# An antibody Fv against a PRC-barrel domain protein

Target, a PRC-barrel domain-containing protein from Aerosakkonema funiforme: MAFLRIDEFYPNYRKKLFGGDDIKGLAVYASGTDREIGIVLDALVDWDGRFQYLVIDTSSWGFAKKVLLPINSCLVDYEERRVYADGINKQKIQYLPDYYSTEQVDEDYEEQVRLIYEMQDANYLLAEQKQTISYHH

Starting Fv: VH: QVQLVQSGAEVKKPGASVKLSCKASGYDFKYTTINWVRQAPGQGLEWIGRIIIIFDFTSYAQKFQGRATLTADESTSTAYMELSSLRSEDTAVYFCARKDLLTSITGMLYWGQGTLVTVSS VL: DIQMTQSPSSLSASVGDRVTITCRASQSVSRSLNWYQQKPGKAPKLLIYAYNTLQSGVPSRFSGSGSGTDFTLTISSLQPEDFATYYCQQDYGKPPTFGQGTKVEIK

Predicted complex (target, then binder):
Amino acid sequence: MAFLRIDEFYPNYRKKLFGGDDIKGLAVYASGTDREIGIVLDALVDWDGRFQYLVIDTSSWGFAKKVLLPINSCLVDYEERRVYADGINKQKIQYLPDYYSTEQVDEDYEEQVRLIYEMQDANYLLAEQKQTISYHH
Amino acid sequence: QVQLVQSGAEVKKPGASVKLSCKASGYDFKYTTINWVRQAPGQGLEWIGRIIIIFDFTSYAQKFQGRATLTADESTSTAYMELSSLRSEDTAVYFCARKDLLTSITGMLYWGQGTLVTVSS
Amino acid sequence: DIQMTQSPSSLSASVGDRVTITCRASQSVSRSLNWYQQKPGKAPKLLIYAYNTLQSGVPSRFSGSGSGTDFTLTISSLQPEDFATYYCQQDYGKPPTFGQGTKVEIK
């Protein structure tokens, strides 16, 4: 699937939606914690304008890399200006492929990302969070 | 409860235009797309186009480019489809359907009840 | 446009039968294939998205499988309420396109 950066798909999206606010620059937290993982640098959309990935700068956690965060693995909270990433930790960031440009993101790249986020620990953690929802939202 | 409620049946003559409405309720309208799909009698499903509500951004199937116009009004949570230069071949049930921009569900999950448009002399 | 071809165009089966409907894309659509059920006079209902993910509230007798260009909808034990027309649909590329449909009739 071909991806576009949100600015390429709709160059003036901020003027219409958030009164100048942006998804870029939102802080990213591991769900169920107060641990900041990084910040949103970009969003990738498909041909239908559906959000597919956030591009995350992980340098605040000591990694010299940008990684993709699938939209189905996070919750975007515009009121709190936060993104909550499910089932992510430093080990998974270490294994995630580096992101440089949309041209990298072919089917094999997407599968690699998907498999890392779907590792058993992530699924188990999501199940526990559903049971203890009062602590995490 | 998520609902899409469409306007009533229309009977038109060839060459006329029709404007159909699709009123949404029970969800945040702006983070979705509204797709328009038609089905001629006894036939399959045909995508016409979609509007991305939050960006006011439209896309059309090539067959309908220049004849179909999609709009939306966020204040009333209503999407519209106008089809011009009607022909008898445009006789169909016209559906609106919602897709979300921010979820993993890739299909059209919520559909309106459909509006029959009949084009005859 | 990506053409979606369903097979068969129609079938008749008895309650309890295993029913298999296939969908072939003219080029790879990756995982971006959906299945809909439509009963006469009603809007389509989403059954399966992302080729194999069952929509909430859909009975577990429905399943999807496949890869790239070849996809299958399976009903493991046909029930009387499964009389309907089934459509596959790709949303990998613009425009999204539907298969021509498969009518399932109960004997």
């Amino acid at each position: 699937m071909a991806f576009l950066r949100i600015d390429e798909f709709y160059p003036n999206y901020r003027k219409k939606l958030f009164g100048g606010d942006d998804i870029k620059g939102l802080a990213v937290y591991a769900s169920g914690t107060d641990r900041e993982i990084g910040i949103v640098l970009d969003a990738l959309v498909d041909w239908d304008g559906r959000f597919q990935y956030l591009v995350i700068d992980t340098s605040s956690w000591g990694f010299a890399k940008k990684v993709l965060l699938p939209i189905n693995s996070c919750l975007v909270d515009y009121e709190e200006r936060r993104v909550y990433a499910d089932g992510i930790n430093k080990q998974k960031i270490q294994y995630l492929p580096d992101y440089y440009s949309t041209e990298q993101v072919d089917e094999d790249y997407e599968e690699q990302v998907r498999l890392i986020y779907e590792m058993q620990d992530a699924n188990y953690l999501l199940a526990e969070q559903k049971q203890t929802i009062s602590y995490h939202h | 409860q998520v609902q899409l409620v469409q306007s009533g049946a229309e009977v038109k003559k060839p060459g006329a235009s029709v404007k159909l409405s699709c009123k949404a309720s029970g969800y945040d309208f702006k983070y979705t797309t509204i797709n328009w799909v038609r089905q001629a009698p006894g036939q399959g499903l045909e995508w016409i186009g979609r509007i991305i509500i939050i960006f006011d951004f439209t896309s059309y199937a090539q067959k309908f480019q220049g004849r179909a116009t999609l709009t939306a009004d966020e204040s009333t949570s209503t999407a519209y489809m106008e089809l011009s230069s009607l022909r008898s071949e445009d006789t169909a049930v016209y559906f609106c359907a919602r897709k979300d921009l921010l979820t993993s569900i890739t299909g059209m999950l919520y559909w309106g009840q459909g509006t029959l448009v009949t084009v005859s002399s | 446009d990506i053409q979606m071809t369903q097979s068969p165009s129609s079938l008749s089966a008895s309650v309890g039968d295993r029913v298999t409907i296939t969908c072939r894309a003219s080029q790879s659509v990756s995982r971006s294939l959906n299945w809909y059920q439509q009963k006469p006079g009603k809007a389509p209902k989403l059954l399966i998205y992302a080729y194999n993910t069952l929509q909430s509230g859909v009975p577990s007798r429905f399943s999807g499988s496949g890869s790239g260009t070849d996809f299958t909808l399976t009903i493991s034990s046909l029930q009387p309420e499964d009389f309907a027309t089934y459509y596959c649909q790709q949303d990998y590329g613009k425009p999204p396109t539907f298969g021509q449909g498969t009518k399932v009739e109960i004997k």

The site centered on the target's W47–R50 loop, flanked by F9–L17 and a helix bearing E107 and R114. The antibody's heavy chain (HC) faced the loop and F9–L17, while its light chain (LC) met target W47, M1 and the helix. Numbering is sequential along each chain. All structures and binding effects here were computed, not measured.

## The HC loops around target F9 and W47–R50

HC F57W/T103V was predicted to be severely damaging. HC F57 had packed on target F9, and the HC T103 backbone had hydrogen-bonded to target R50. The variant could not be placed reliably, so contacts offered no explanation.

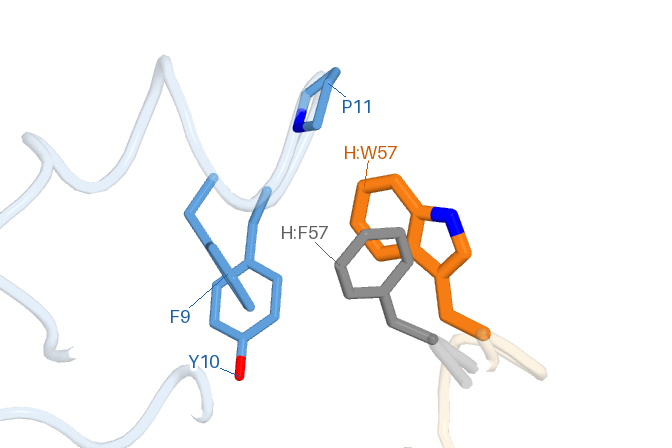
HC F57W near target F9, Y10 and P11, with the old side chain gray, the new one orange and target residues blue. These views use one predicted model apiece and draw its polar contacts as dashes; a bond that most other predictions lack is treated as absent in the text.

With HC T33V/F57Y and LC P96D, the modelled interaction got much weaker, again without a dependable pose. HC T33 had grazed target D48, and LC P96 had rested on target W47. An aspartate there may have been unwelcome so near the acidic D48.

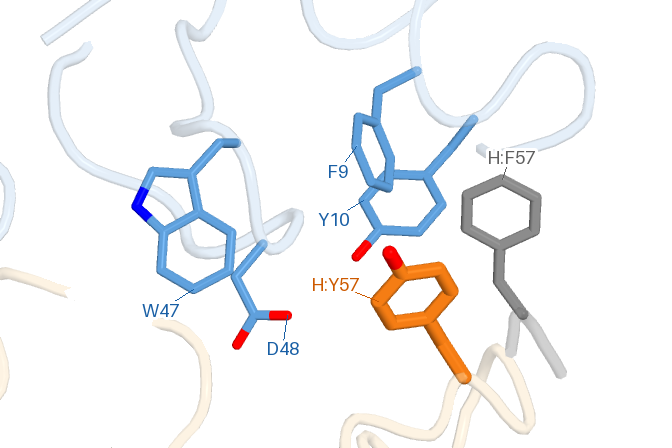
HC F57Y near target F9, Y10, W47 and D48.

HC I52W/L102Y with LC P96E was also predicted to be very damaging. The original residues had packed on target F9, F51 and W47, respectively. Added bulk or charge may have interfered, but the binding mode was too uncertain to tell.

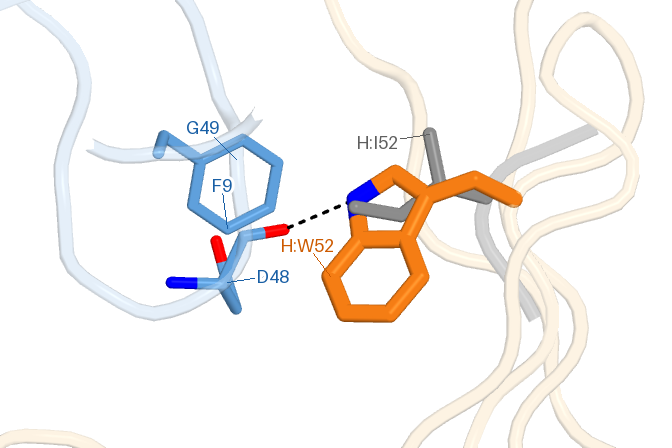
HC I52W beside target F9, D48 and G49.

HC F57L/L102E strengthened the modelled interaction and became the best design so far. HC L57 still packed on target F9. In CDR-H3, position 102 left target F51, and its glutamate lay against target Y135 and H136, hydrogen-bonding to the Y135 backbone. HC Y31 also shifted from target L17 to H136. This new hold on the target's C-terminal tail plausibly outweighed the lost contacts, though neither substitution was tried alone.

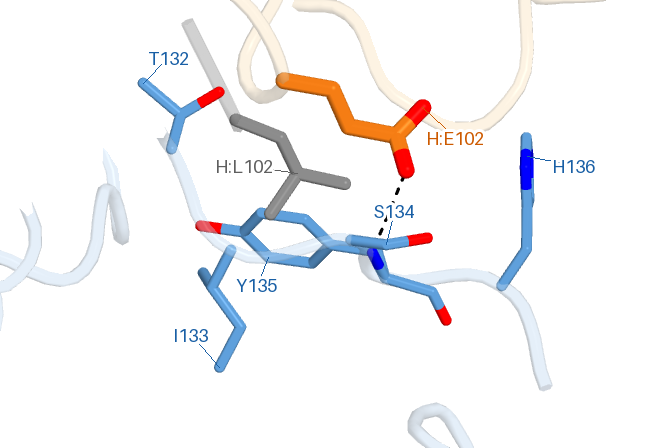
HC L102E beside target T132–H136, with the old binder laid onto the new pose.

Adding HC T33V/F55Y/L101W was predicted to be advantageous, and all three were carried forward. HC V33 packed on target D48, as threonine had. HC Y55 kept target F9, Y10 and K16 but traded L17 for Y13. Leucine at HC 101 had packed on target Y135, whereas tryptophan also covered L17, G49 and R50 and hydrogen-bonded to the D48 backbone. Its broad ring probably helped by bridging these separate segments.

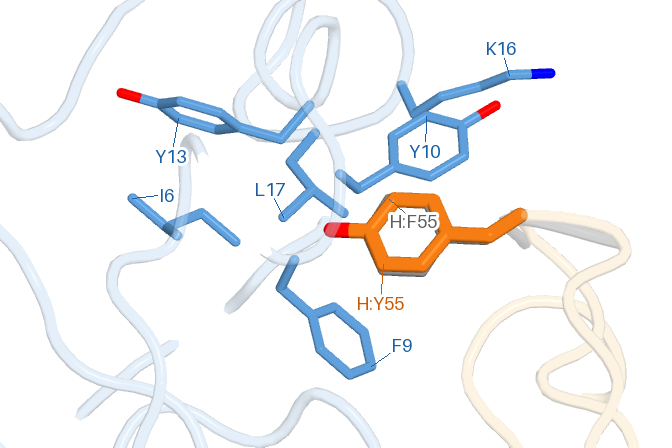
HC F55Y among target I6, F9, Y10, Y13, K16 and L17.

The modelled interaction weakened sharply with HC I52T/T106N. HC T52 gave up isoleucine's packing on target F9 and D48 for a hydrogen bond to the D48 backbone. HC N106 hydrogen-bonded to target R50, which threonine had only brushed. Meanwhile, HC W101 lost its bond to D48, and HC K99 came near the like-charged R50. The new polar contacts apparently did not repay these costs.

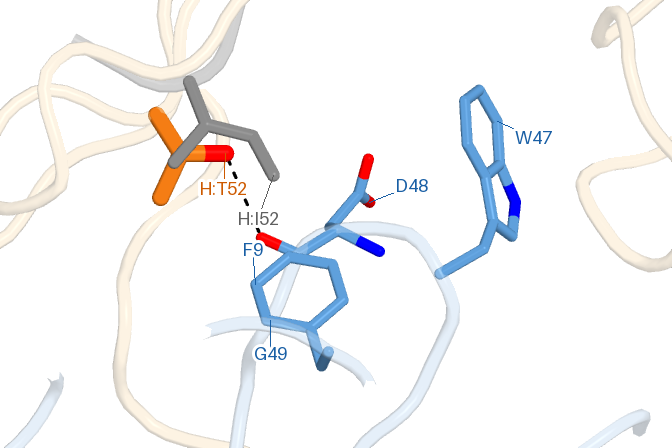
HC I52T beside target F9 and W47–G49.

## CDR-H1, CDR-H3 and the LC edge

HC Y31H with LC Y92Q was predicted to be damaging. HC Y31 had packed on target Y135 and H136, while histidine held no steady contact, and HC E102 lost its packing on Y135 too. LC 92 touched the target's N-terminus only lightly before and after, suggesting that the loosened tail mattered more.

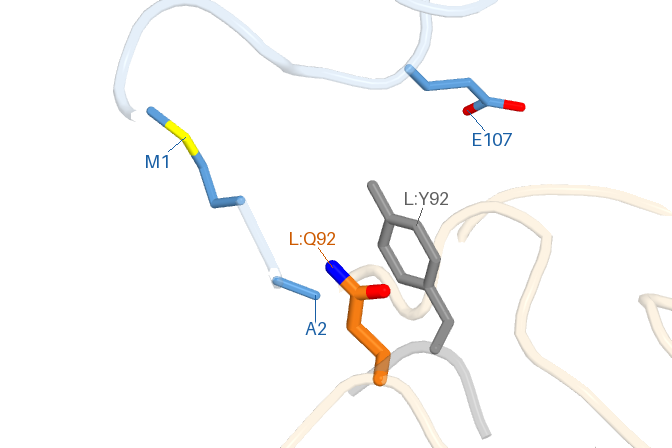
LC Y92Q near target M1, A2 and E107.

HC Y31L with LC S28R also gave a weaker modelled interaction. LC R28 turned serine's hydrogen bond with target E107 into a salt bridge, but HC L31 lost hold of target Y135 and H136. Like histidine, leucine may have lacked the reach of tyrosine.

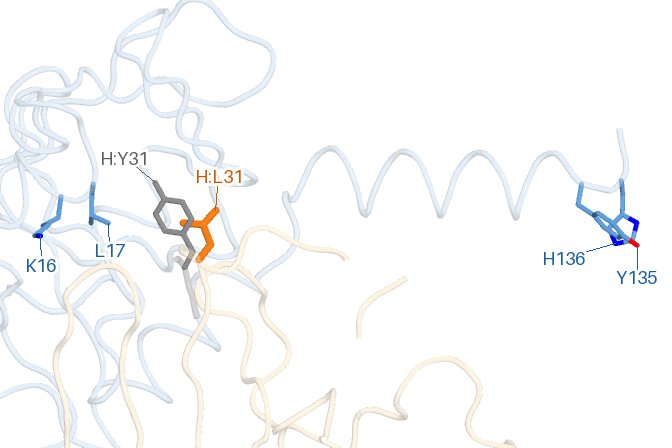
HC Y31L near target K16, L17, Y135 and H136.

With HC K30R/I53V/S104P, the modelled interaction got stronger, making this the best design so far. None of the old residues had a steady target contact. HC R30 now grazed target H136, HC P104 brushed target R50, K130 and T132, and HC V53 made no lasting contact. HC Y31 regained target L17. Proline may have stiffened CDR-H3 in a useful shape, but such light contacts did little to explain the gain.

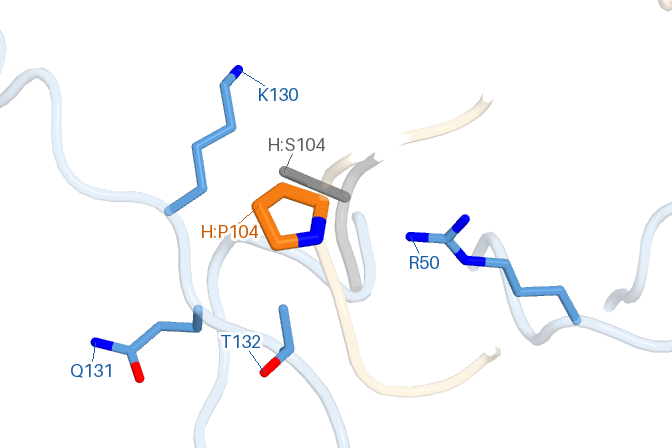
HC S104P near target R50 and K130–T132.

HC L57Y/W101L/E102L was predicted to be highly damaging. HC Y57 still packed on target F9. HC L101 kept target G49 and R50 but lost L17, Y135 and tryptophan's hydrogen bonds, while HC L102 returned from Y135 to target F51. Losing CDR-H3's grip on the tail was a likely cause.

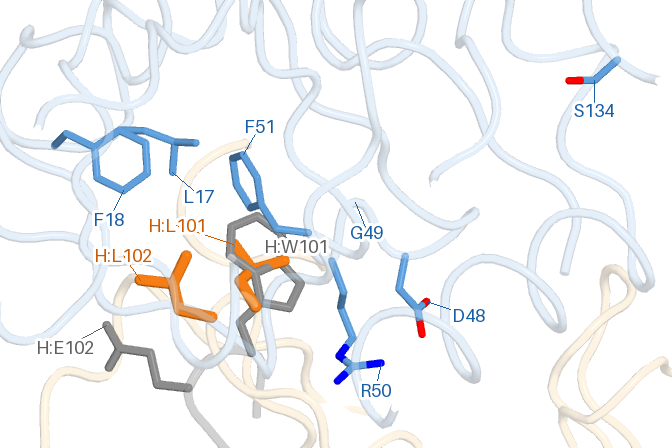
HC W101L/E102L near target L17, F18, D48–F51 and S134.

HC T106Y with LC S30I/S32V made the modelled interaction far weaker. Local changes were small: HC 106 still skimmed target R50, LC 30 still packed on target E107, and LC 32 lost a faint contact with target M1. However, the hydrogen bonds from HC E102 to target Y135 and from HC T103 to R50 disappeared, suggesting that the larger side chains had displaced CDR-H3.

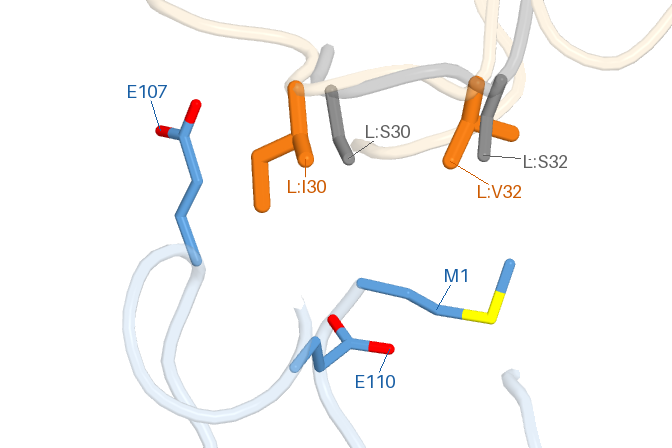
LC S30I/S32V near target M1, E107 and E110.

For HC R30S/Y31W/T103D, the predicted damage was large. HC S30 lost arginine's light touch on target H136, while HC D103 preserved the backbone bond to target R50. HC W31 kept target L17 but lost tyrosine's packing on Y135 and H136 and its bond to the Y135 backbone. HC W101 and E102 also let go of Y135. A larger ring, it seemed, could not stand in for tyrosine's shape and hydroxyl.

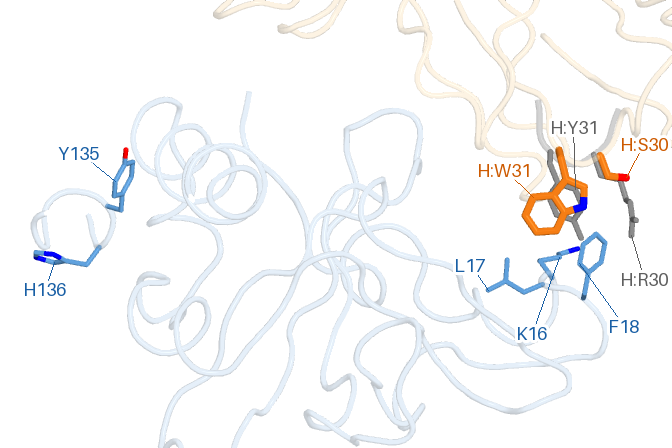
HC Y31W/R30S near target K16–F18, Y135 and H136.

## HC 102 and the target's tail

HC Y55W/E102D greatly weakened the modelled interaction. HC W55 packed on the same target residues as tyrosine. HC D102 still touched target Y135 but lost the bond to its backbone, probably because aspartate is one carbon shorter. The salt bridge between LC R31 and target E111 also broke.

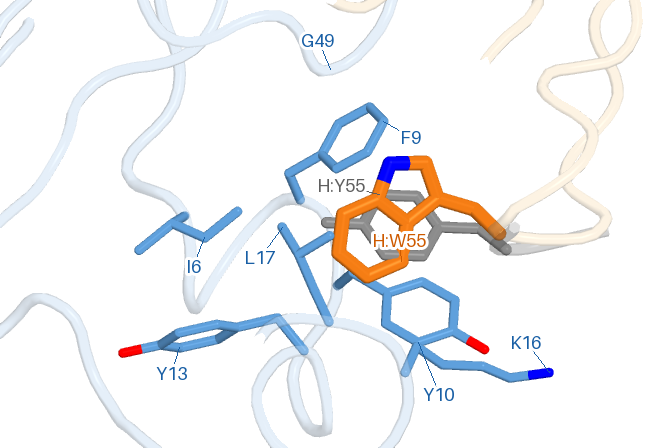
HC Y55W among target I6, F9, Y10, Y13, K16, L17 and G49.

HC E102Q with LC R31S/Y92K was predicted to be strongly damaging. HC Q102 lost steady contact with the tail, hinting that glutamate's charge mattered as well as its length. LC S31 lost arginine's salt bridge to target E111 and its packing on R114. LC K92 stayed against target M1 but swapped a bond to its backbone for a salt bridge with target E110, which apparently did not compensate.

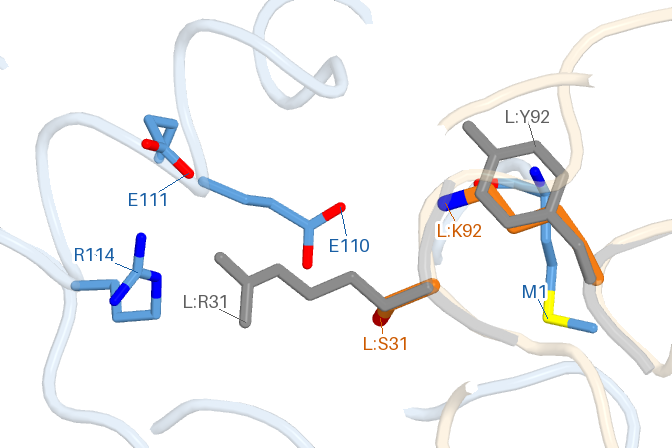
LC Y92K/R31S near target M1, E110, E111 and R114.

With HC K99L/E102K and LC R31T, the modelled interaction was much weaker. HC L99 packed on target R50 in place of lysine's salt bridge to D48. HC K102 lost the bond to the target Y135 backbone and only grazed the tail, and LC T31 lost target E111 and R114. Any of these losses could have contributed.

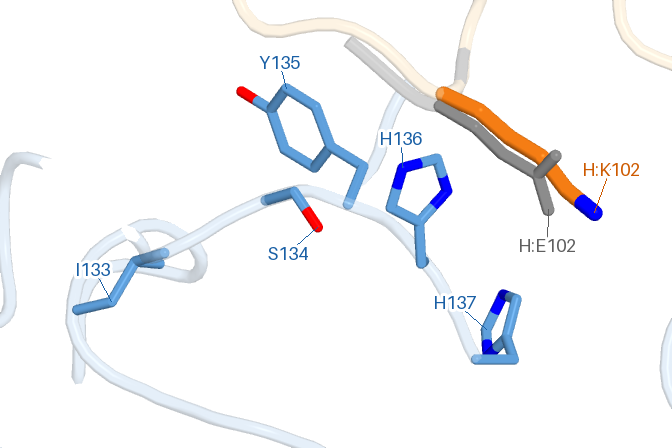
HC E102K beside target I133–H137.

## The resulting interface

The best design overall carried HC K30R/T33V/I53V/F55Y/F57L/L101W/L102E/S104P and the original LC. Its interface was confidently modelled, and it was predicted to bind far better than the starting Fv.

Final Fv: VH: QVQLVQSGAEVKKPGASVKLSCKASGYDFRYTVINWVRQAPGQGLEWIGRIIVIYDLTSYAQKFQGRATLTADESTSTAYMELSSLRSEDTAVYFCARKDWETPITGMLYWGQGTLVTVSS VL: DIQMTQSPSSLSASVGDRVTITCRASQSVSRSLNWYQQKPGKAPKLLIYAYNTLQSGVPSRFSGSGSGTDFTLTISSLQPEDFATYYCQQDYGKPPTFGQGTKVEIK

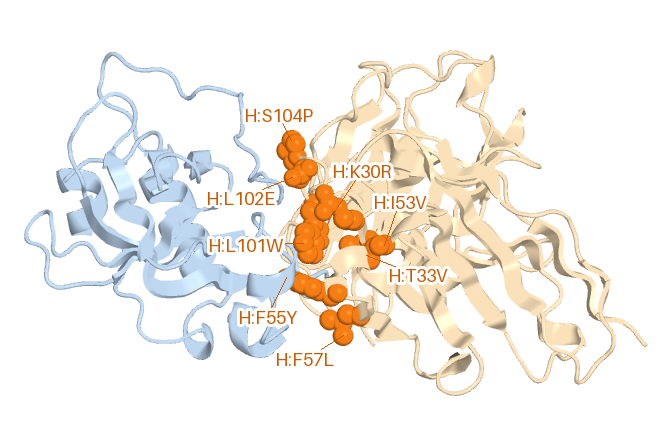
The final complex, with the target pale blue, the binder pale orange and side chains that differ from the start as orange spheres.

## What the target wants

Substitutions always came in groups, so preferences at single positions are inferences. The predictions favored holding the target's W47–R50 loop and its tail together. HC R50 and K99 supplied positive charges for target D48, the HC 103 and 105 backbones bonded to target R50, and tryptophan at HC 101 bridged the loop, L17 and Y135. The tail was best served by tyrosine at HC 31 and glutamate at HC 102.

Around target F9–L17, the predictions favored hydrophobic packing from HC I52, I54 and L57, with tyrosine at HC 55. On the LC, R31 paired with target E111, Y92 covered M1 and K94 lay on W47.

They disfavored variants that replaced HC Y31 or E102, even with similar residues, or that put tyrosine or tryptophan at HC 57, acids at LC 96 or short side chains at LC 31. Several weaker variants also brought HC K99 close to target R50, a like-charge pairing probably best avoided.